Fitting a nanobody to a HEPN domain-containing protein

The starting design is a nanobody that lays its CDR2 and CDR3 loops across a largely helical surface of its target, a HEPN domain-containing protein. All structures and outcomes here are computed, so experiments might tell a different story.

Target sequence: MSPALQKLLEERKIMRIRRDPALVAKEVAAAKADLKDAKESLALKKSKWATIQGYYAMFHSARALLHEKGFREKSHHALLVAVRELYASEIERSLMQEFEHGMYLRQEADYGLKFSERGAQDVIETAEKMLERTKAVLKLK

Starting nanobody: QLQLVESGGGLVQAGGSMRLSCAASRNIDDYIVGWHRQAPGKQRELVAKIMTFGTVYADSVKGRFTISRDNTKNTVYLQMNSLKVEDTAVYYCAAGDWFSPPEYWGQGTQVTVSS

Predicted starting complex, target first:
């Protein structure tokens, strides 16, 4: 167990849970739905909503991966760190950096009222990569 | 309970350099830390943010400013090069998590760039 993951457990920022394939499947389905909604919002030039929906597609993809390992996060930051540590050999570091940038863009869209079509496009592209990598790791179609 | 103290501000000529420091009262590994600034008569704006895996810069400072951290000293730095008069502002250190606006703010340090 990596030092970073150990610290999250000791600080109760993630918690062990019983692995439940139904919860994993539910998160994957939510990721697919949010990605679809994000693309529709972008096509309608609703860049704020596309950014928020695209971020939540990433979030649900990551959460599916965390639930597969029998953990639950208490924050979006803990989710980011835990997935990075648990899947270091399956998910490249650059994709985790893109996920972190998506968190920033979502925060700016939601709380800073700062968003753009390019930012929304970037978030959706990352969400697509994360969903495809998540399905590959979980061996889903 | 997290306290942030800025230092390093002052007067500098245009084209000069300055380094700001933000000392935290305790471990900041779990925080997203950033620098904001507020010029007279303007709204406070993000200058730079240092995150777990990456950094973010305002367009107006890209290539001139560099944010960094030293977690062994619980300190975040802002290296400011090629300073311009429009960089004149009170600079604030801020920390928080991802889900909300920054919760903790320093009292600010004045940076004045003269031509």
């Amino acid at each position: 167990m990596s030092p970073a993951l150990q610290k999250l457990l000791e600080e109760r920022k993630i918690m062990r849970i019983r692995r439940d394939p139904a919860l994993v499947a539910k998160e994957v389905a939510a990721a697919k739905a949010d990605l679809k909604d994000a693309k529709e919002s972008l096509a309608l030039k609703k860049s704020k909503w596309a950014t928020i929906q695209g971020y939540y597609a990433m979030f649900h993809s990551a959460r599916a991966l965390l639930h597969e390992k029998g953990f639950r996060e208490k924050s979006h930051h803990a989710l980011l760190v835990a997935v990075r540590e648990l899947y270091a050999s399956e998910i490249e570091r650059s994709l985790m950096q893109e996920f972190e940038h998506g968190m920033y863009l979502r925060q700016e869209a939601d709380y800073g009222l700062k968003f753009s079509e390019r930012g929304a496009q970037d978030v959706i592209e990352t969400a697509e990569k994360m969903l495809e990598r998540t399905k590959a790791v979980l061996k889903l179609k | 309970q997290l306290q942030l103290v800025e230092s390093g501000g002052g007067l500098v000529q245009a084209g000069g350099s300055m380094r700001l420091s933000c000392a935290a009262s305790r471990n900041i590994d779990d925080y997203i830390v950033g620098w904001h600034r507020q010029a007279p008569g303007k709204q406070r704006e993000l200058v730079a943010k240092i995150m777990t895996f990456g950094t973010v810069y305002a367009d107006s400072v890209k290539g001139r400013f560099t944010i960094s951290r030293d977690n062994t000293k619980n300190t975040v730095y802002l290296q400011m090069n090629s300073l311009k008069v429009e960089d004149t502002a009170v600079y604030y250190c801020a920390a928080g998590d991802w889900f909300s606006p920054p919760e903790y703010w320093g009292q600010g340090t004045q940076v004045t760039v003269s031509s």

Numbering runs sequentially along each chain and follows no antibody scheme. The binder's CDR2 gathers around target E100, its CDR3 reaches from target H77 to Y111, and its CDR1 forms salt bridges with target K7 and K13. Mutations are always in the binder, and each candidate is compared with the template, the best design so far.

What does W98K do, replacing a CDR3 tryptophan that hydrogen-bonds to target H77 and lies against E100, M103 and Y104? Predicted affinity falls sharply, and no reliable bound arrangement emerges. Despite the nearby glutamate, a charged chain probably cannot replace the ring's nonpolar surface.

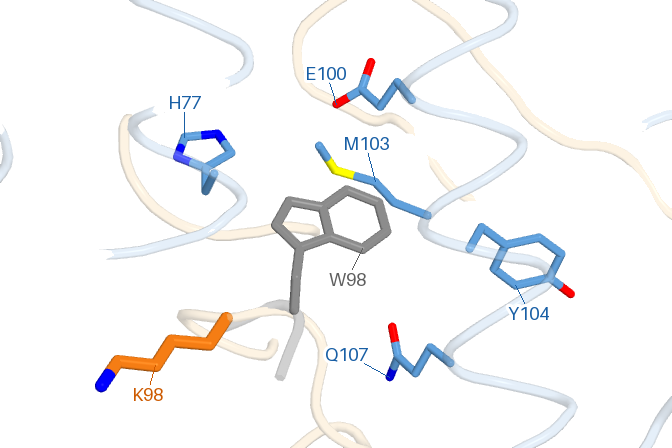
W98K beside target H77, E100, M103 and Y104, with the old side chain gray, the new one orange and target residues blue. Each close-up shows one of several predicted models, with close polar atoms joined by dashes; the text counts only contacts that most of the models share.

Binder F53, in CDR2, nestles among target L80, R84, M96, Q97 and E100, so how does F53W fare? It is predicted to be severely damaging, leaving the binder's placement uncertain. The double ring may be too large for this hollow.

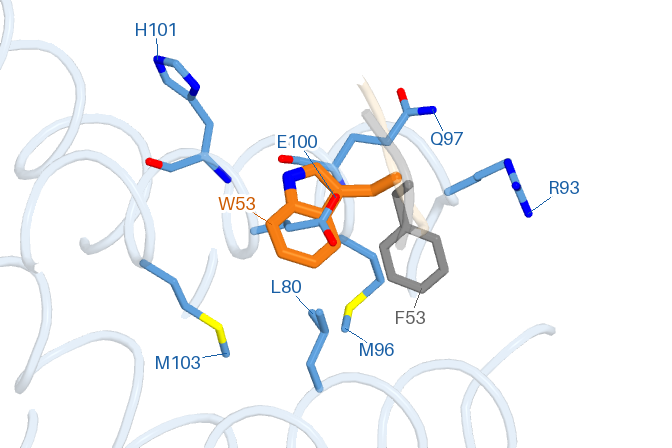
F53W laid onto the template's pose, near target L80, M96, Q97 and E100.

What happens with M51Q and F99N together, where the CDR2 methionine touches target E100 and the CDR3 phenylalanine meets H76 and R106? Predicted affinity is about unchanged. The binder shifts, its Q51 hydrogen-bonding to the backbone of target Q97 and its N99 backbone to target Q107, while the CDR1 salt bridges disappear. Gains and losses may cancel, and the template stays.

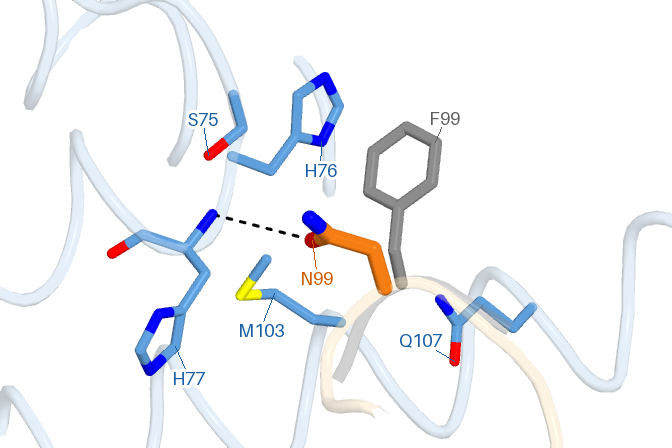
F99N with the old binder laid onto the new pose, near target H76, H77, M103 and Q107.

And if F99W alters that same ring, while V56N replaces a CDR2 valine resting on target Y104? The modelled interface deteriorates badly, with no dependable pose. Added bulk at 99 or polarity at 56 could be responsible, but the pair does not separate them.

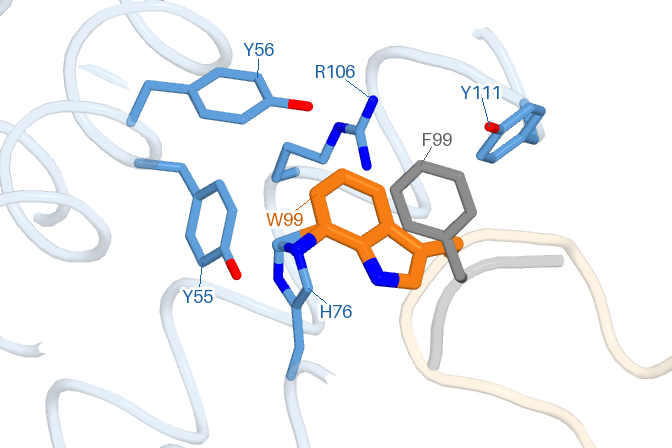
F99W among target Y55, H76, R106 and Y111.

Binder T52 hydrogen-bonds to both target H77 and E100, so what follows from T52K? Predicted affinity decreases steeply, and the binder cannot be placed with confidence. Lysine is probably too long for a site where a short hydroxyl group reaches both partners.

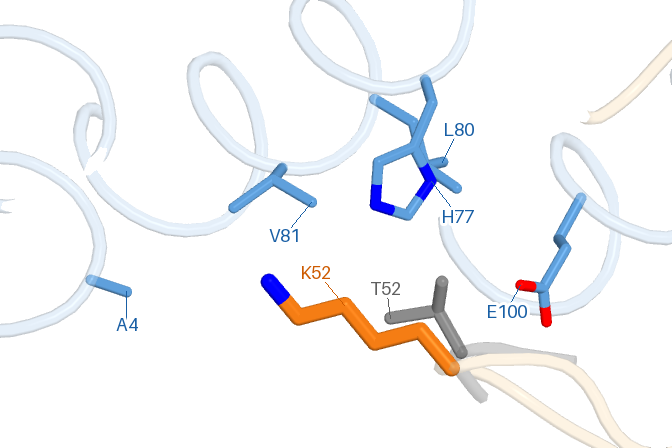
T52K laid onto the template's pose, near target H77, L80, V81 and E100.

How about M51R, which puts a positive charge where methionine leans on target E100? This candidate is predicted to be heavily damaging. With no trustworthy pose the cause is unclear, though arginine's bulky charged tip may be hard to accommodate. A neighbouring opposite charge does not guarantee a salt bridge.

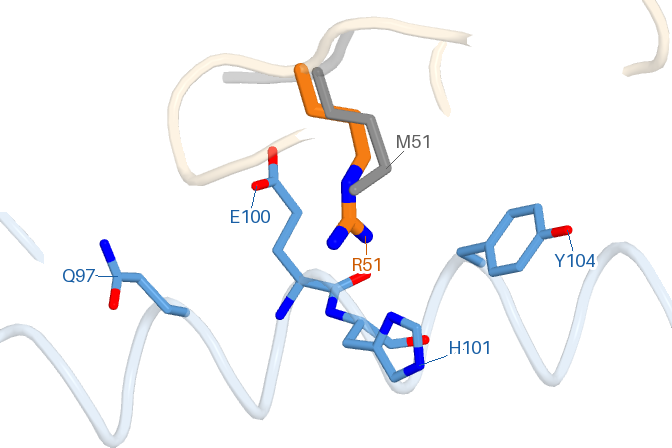
M51R laid onto the template's pose, beside target Q97, E100, H101 and Y104.

What comes of G54V, at a CDR2 glycine whose backbone hydrogen-bonds to target E100? Predicted affinity rises. Valine keeps that bond and adds contact with target Q97 and E100, probably covering surface that glycine leaves bare. Target Y104 also gains contact with binder M51 and loses it with W98. G54V enters the template.

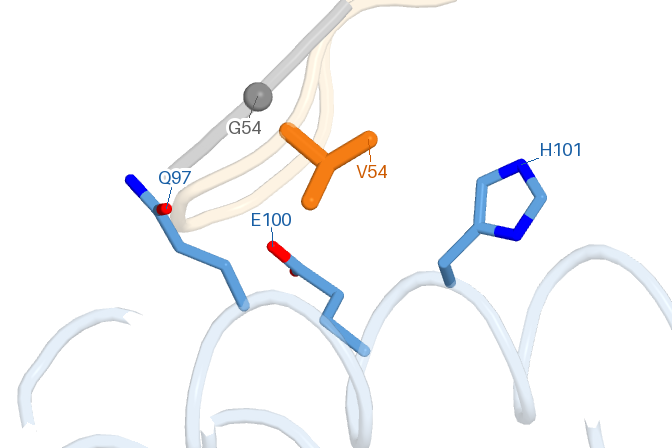
G54V next to target Q97, E100 and H101.

In this template binder W98 touches target H76, L80, E100 and M103, so where does W98L lead? The mutation is predicted to be tolerated, with no clear gain, and is not kept. Leucine retains target M103 and makes a backbone hydrogen bond to Q107, while binder F99 picks up target Y55. Set beside lysine, this suggests that nonpolar character matters more than the tryptophan ring itself.

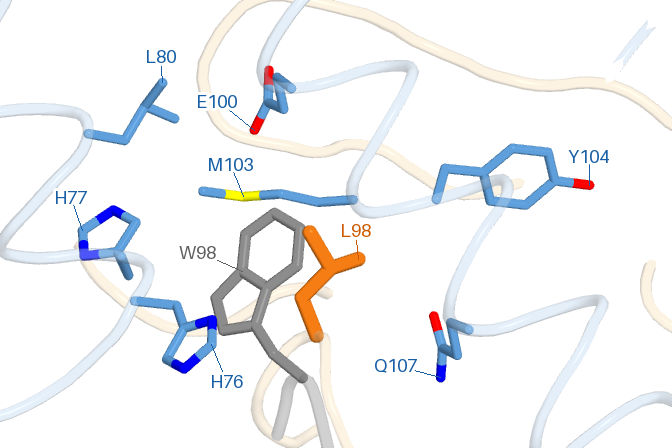
W98L among target H76, L80, E100, M103 and Q107.

What if V56I enlarges the side chain on target Y104, while D97T replaces a CDR3 aspartate whose backbone bonds to target Q107? The modelled interface improves. Isoleucine stays on Y104 and threonine only grazes Q107. Binder W98 gains contact with both of those target residues, and binder D30 reaches target H77. Fuller packing may explain the gain, though neither mutation can be credited alone. Both join the template.

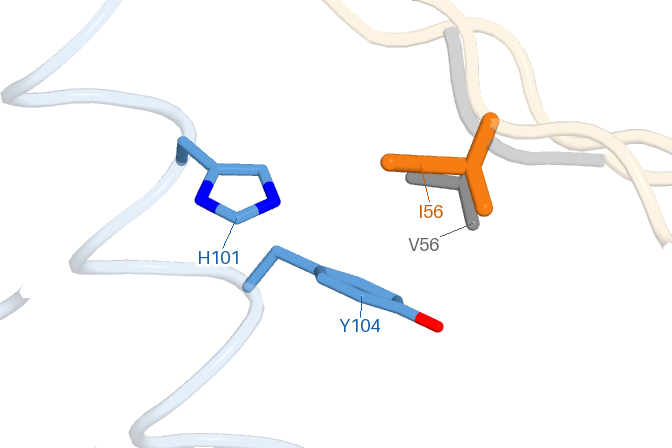
V56I beside target H101 and Y104.

How do T52A and F99Y fare, given that the threonine bonds to target H77 and E100 and the phenylalanine now lies among Y55, H76, M103, R106, Q107 and Y111? Predicted affinity decreases. Alanine keeps only the backbone bond to E100, and tyrosine hydrogen-bonds to H76 but gives up most of the ring's packing. Either loss could account for the result.

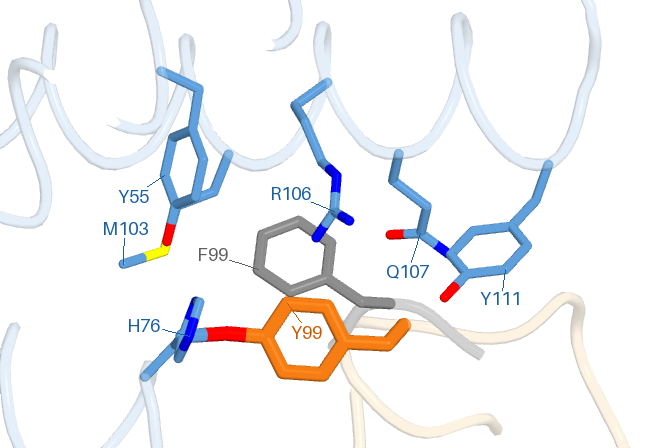
F99Y among target Y55, H76, M103, R106, Q107 and Y111.

What about F99I in that same pocket, paired with D29T at the CDR1 aspartate that forms a salt bridge with target K7? The pair is predicted to be damaging. Threonine makes no lasting contact, and isoleucine retains just target H76 and a backbone bond to Y111. The missing charge pair and the emptier pocket are both plausible causes.

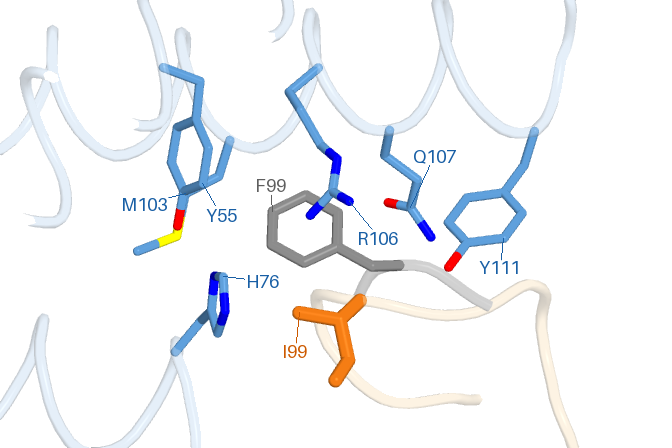
F99I with target Y55, H76, R106 and Y111.

What does T52D do, setting a carboxylate where the hydroxyl bonds to target H77 and E100? Predicted affinity falls. Aspartate still bonds to H77 and keeps the backbone link to E100, but its negative charge now sits near that glutamate. It probably trades a hydrogen bond for repulsion.

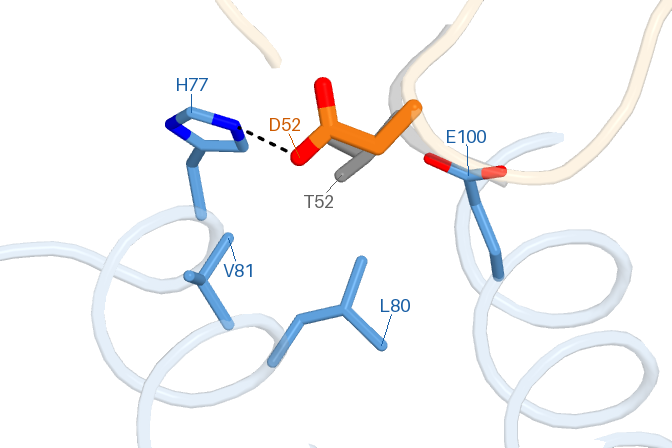
T52D near target H77, L80, V81 and E100.

And F53L, which puts a smaller side chain where phenylalanine meets target L80, R84, M96, Q97 and E100? Predicted affinity holds about level, so the template keeps phenylalanine. Leucine still reaches R84, M96 and Q97, and binder D30 gains a hydrogen bond to target H77. This hollow seems to accept a smaller hydrophobic group more readily than a larger one.

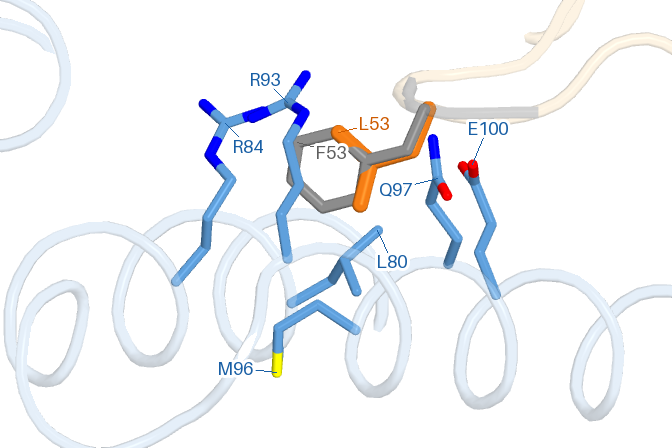
F53L among target L80, R84, M96 and Q97.

What follows from G96Q and S100D in CDR3, where the glycine has no stable contact and the serine just brushes target Q107 and Y111? The pair is predicted to be tolerated, without displacing the template. Glutamine skims Q107 and aspartate finds no steady partner, suggesting that both positions are peripheral.

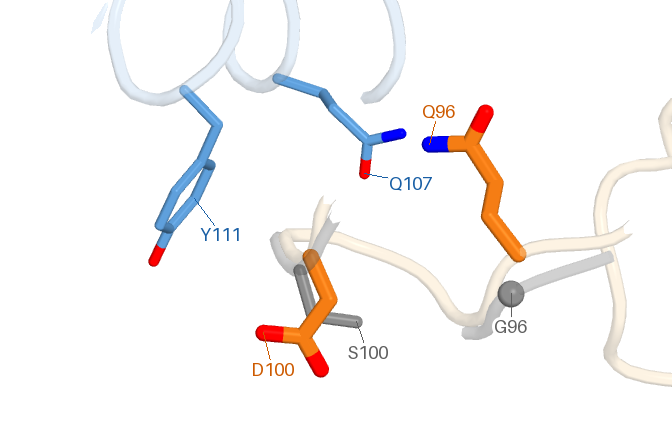
S100D and G96Q near target Q107 and Y111.

How does S100F at that serine combine with W98Y, at the tryptophan now against target H77, E100, M103, Y104 and Q107? The modelled interface is about as good as before, and neither mutation is kept. Tyrosine touches H77, E100 and M103 and hydrogen-bonds to E100, while the backbone of binder F100 bonds to target Q107. These bonds may offset the smaller ring.

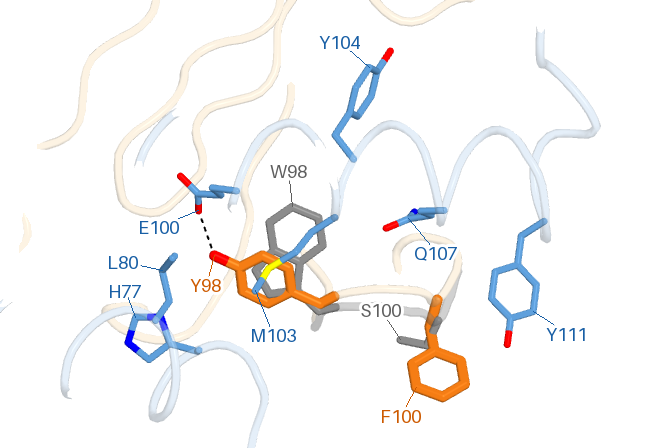
W98Y and S100F with target H77, E100, M103, Q107 and Y111.

What if F99D replaces the ring between target Y55, H76 and R106, and P101F replaces a CDR3 proline with no regular partner? The modelled interface deteriorates. Aspartate holds no lasting contact, and the new phenylalanine scarcely reaches target Q107. Vacating the pocket is a likely cause, although removing proline could also alter the loop.

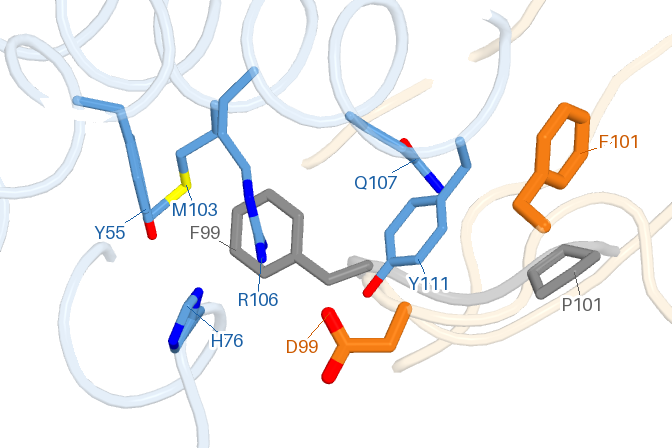
F99D and P101F near target Y55, H76, R106 and Q107.

With binder M51 lying against target E100 and Y104, what does M51F bring? Predicted affinity decreases. Phenylalanine touches the same residues, but binder K49 loses its packing against target Y104. The rigid ring may disturb a neighbour that flexible methionine accommodates.

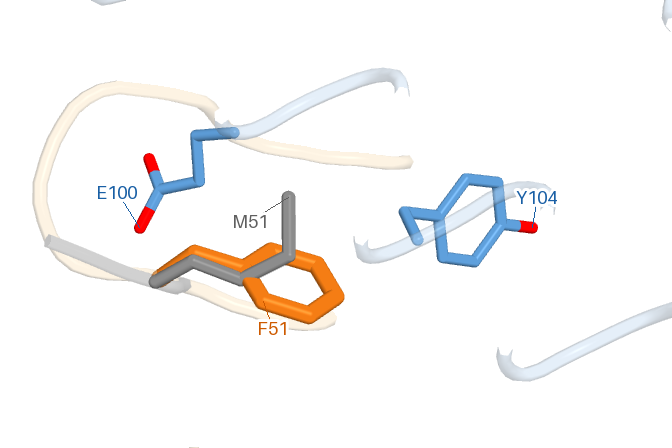
M51F beside target E100 and Y104.

What about I56L, which moves the branch point of the side chain resting on target Y104? It is predicted to be advantageous and joins the template. Leucine touches that same tyrosine, so the contacts do not explain the gain, though its shape may suit the ring better.

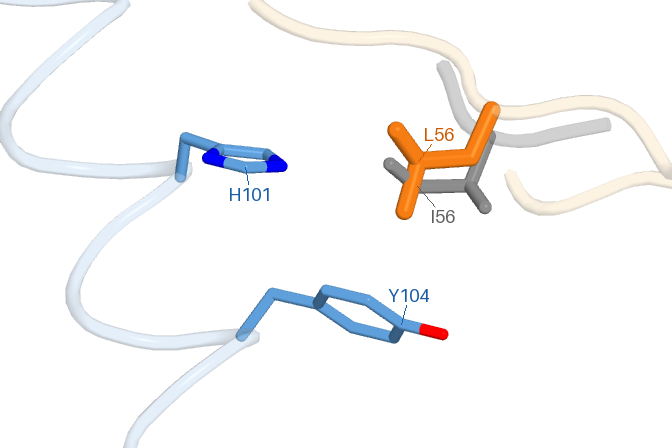
I56L beside target H101 and Y104.

The best design overall carries G54V, V56L (by way of isoleucine) and D97T. Its interface is modelled with confidence, and its predicted affinity is far above that of the start.

Final nanobody: QLQLVESGGGLVQAGGSMRLSCAASRNIDDYIVGWHRQAPGKQRELVAKIMTFVTLYADSVKGRFTISRDNTKNTVYLQMNSLKVEDTAVYYCAAGTWFSPPEYWGQGTQVTVSS

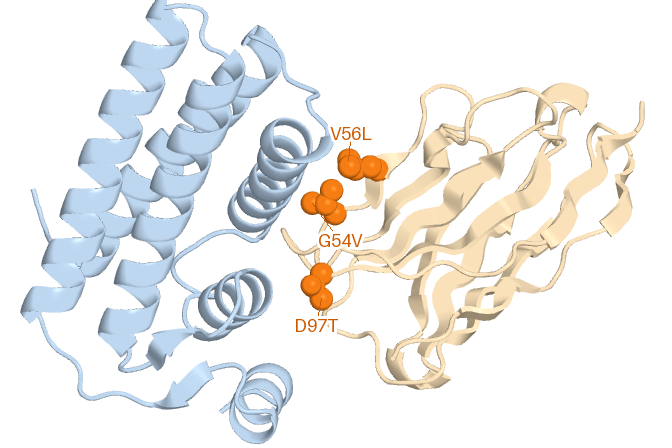
The whole final complex, with the target pale blue, the binder pale orange and side chains that differ from the start as orange spheres.

So what does this target want from a binder? The predictions favor a CDR2 that holds target E100 through backbone hydrogen bonds, with a small neutral hydroxyl, binder T52, linking target H77 and E100. Around it they favor hydrophobic side chains of the right size: phenylalanine or leucine at binder position 53 near target M96, valine at 54 against target Q97, and flexible methionine at 51 and leucine at 56 against target Y104.

In CDR3 they favor an aromatic residue or leucine at 98 over target M103, and phenylalanine at 99 among target Y55, H76 and R106. The case at 99 is less certain, since it is never mutated alone and asparagine is tolerated alongside M51Q in a shifted pose. Binder D29 and D30 supply acidic partners for target K7 and K13, while binder positions 96 and 100 appear permissive. The predictions argue against lysine at 98, either charge at 52, arginine or phenylalanine at 51, and tryptophan at 53.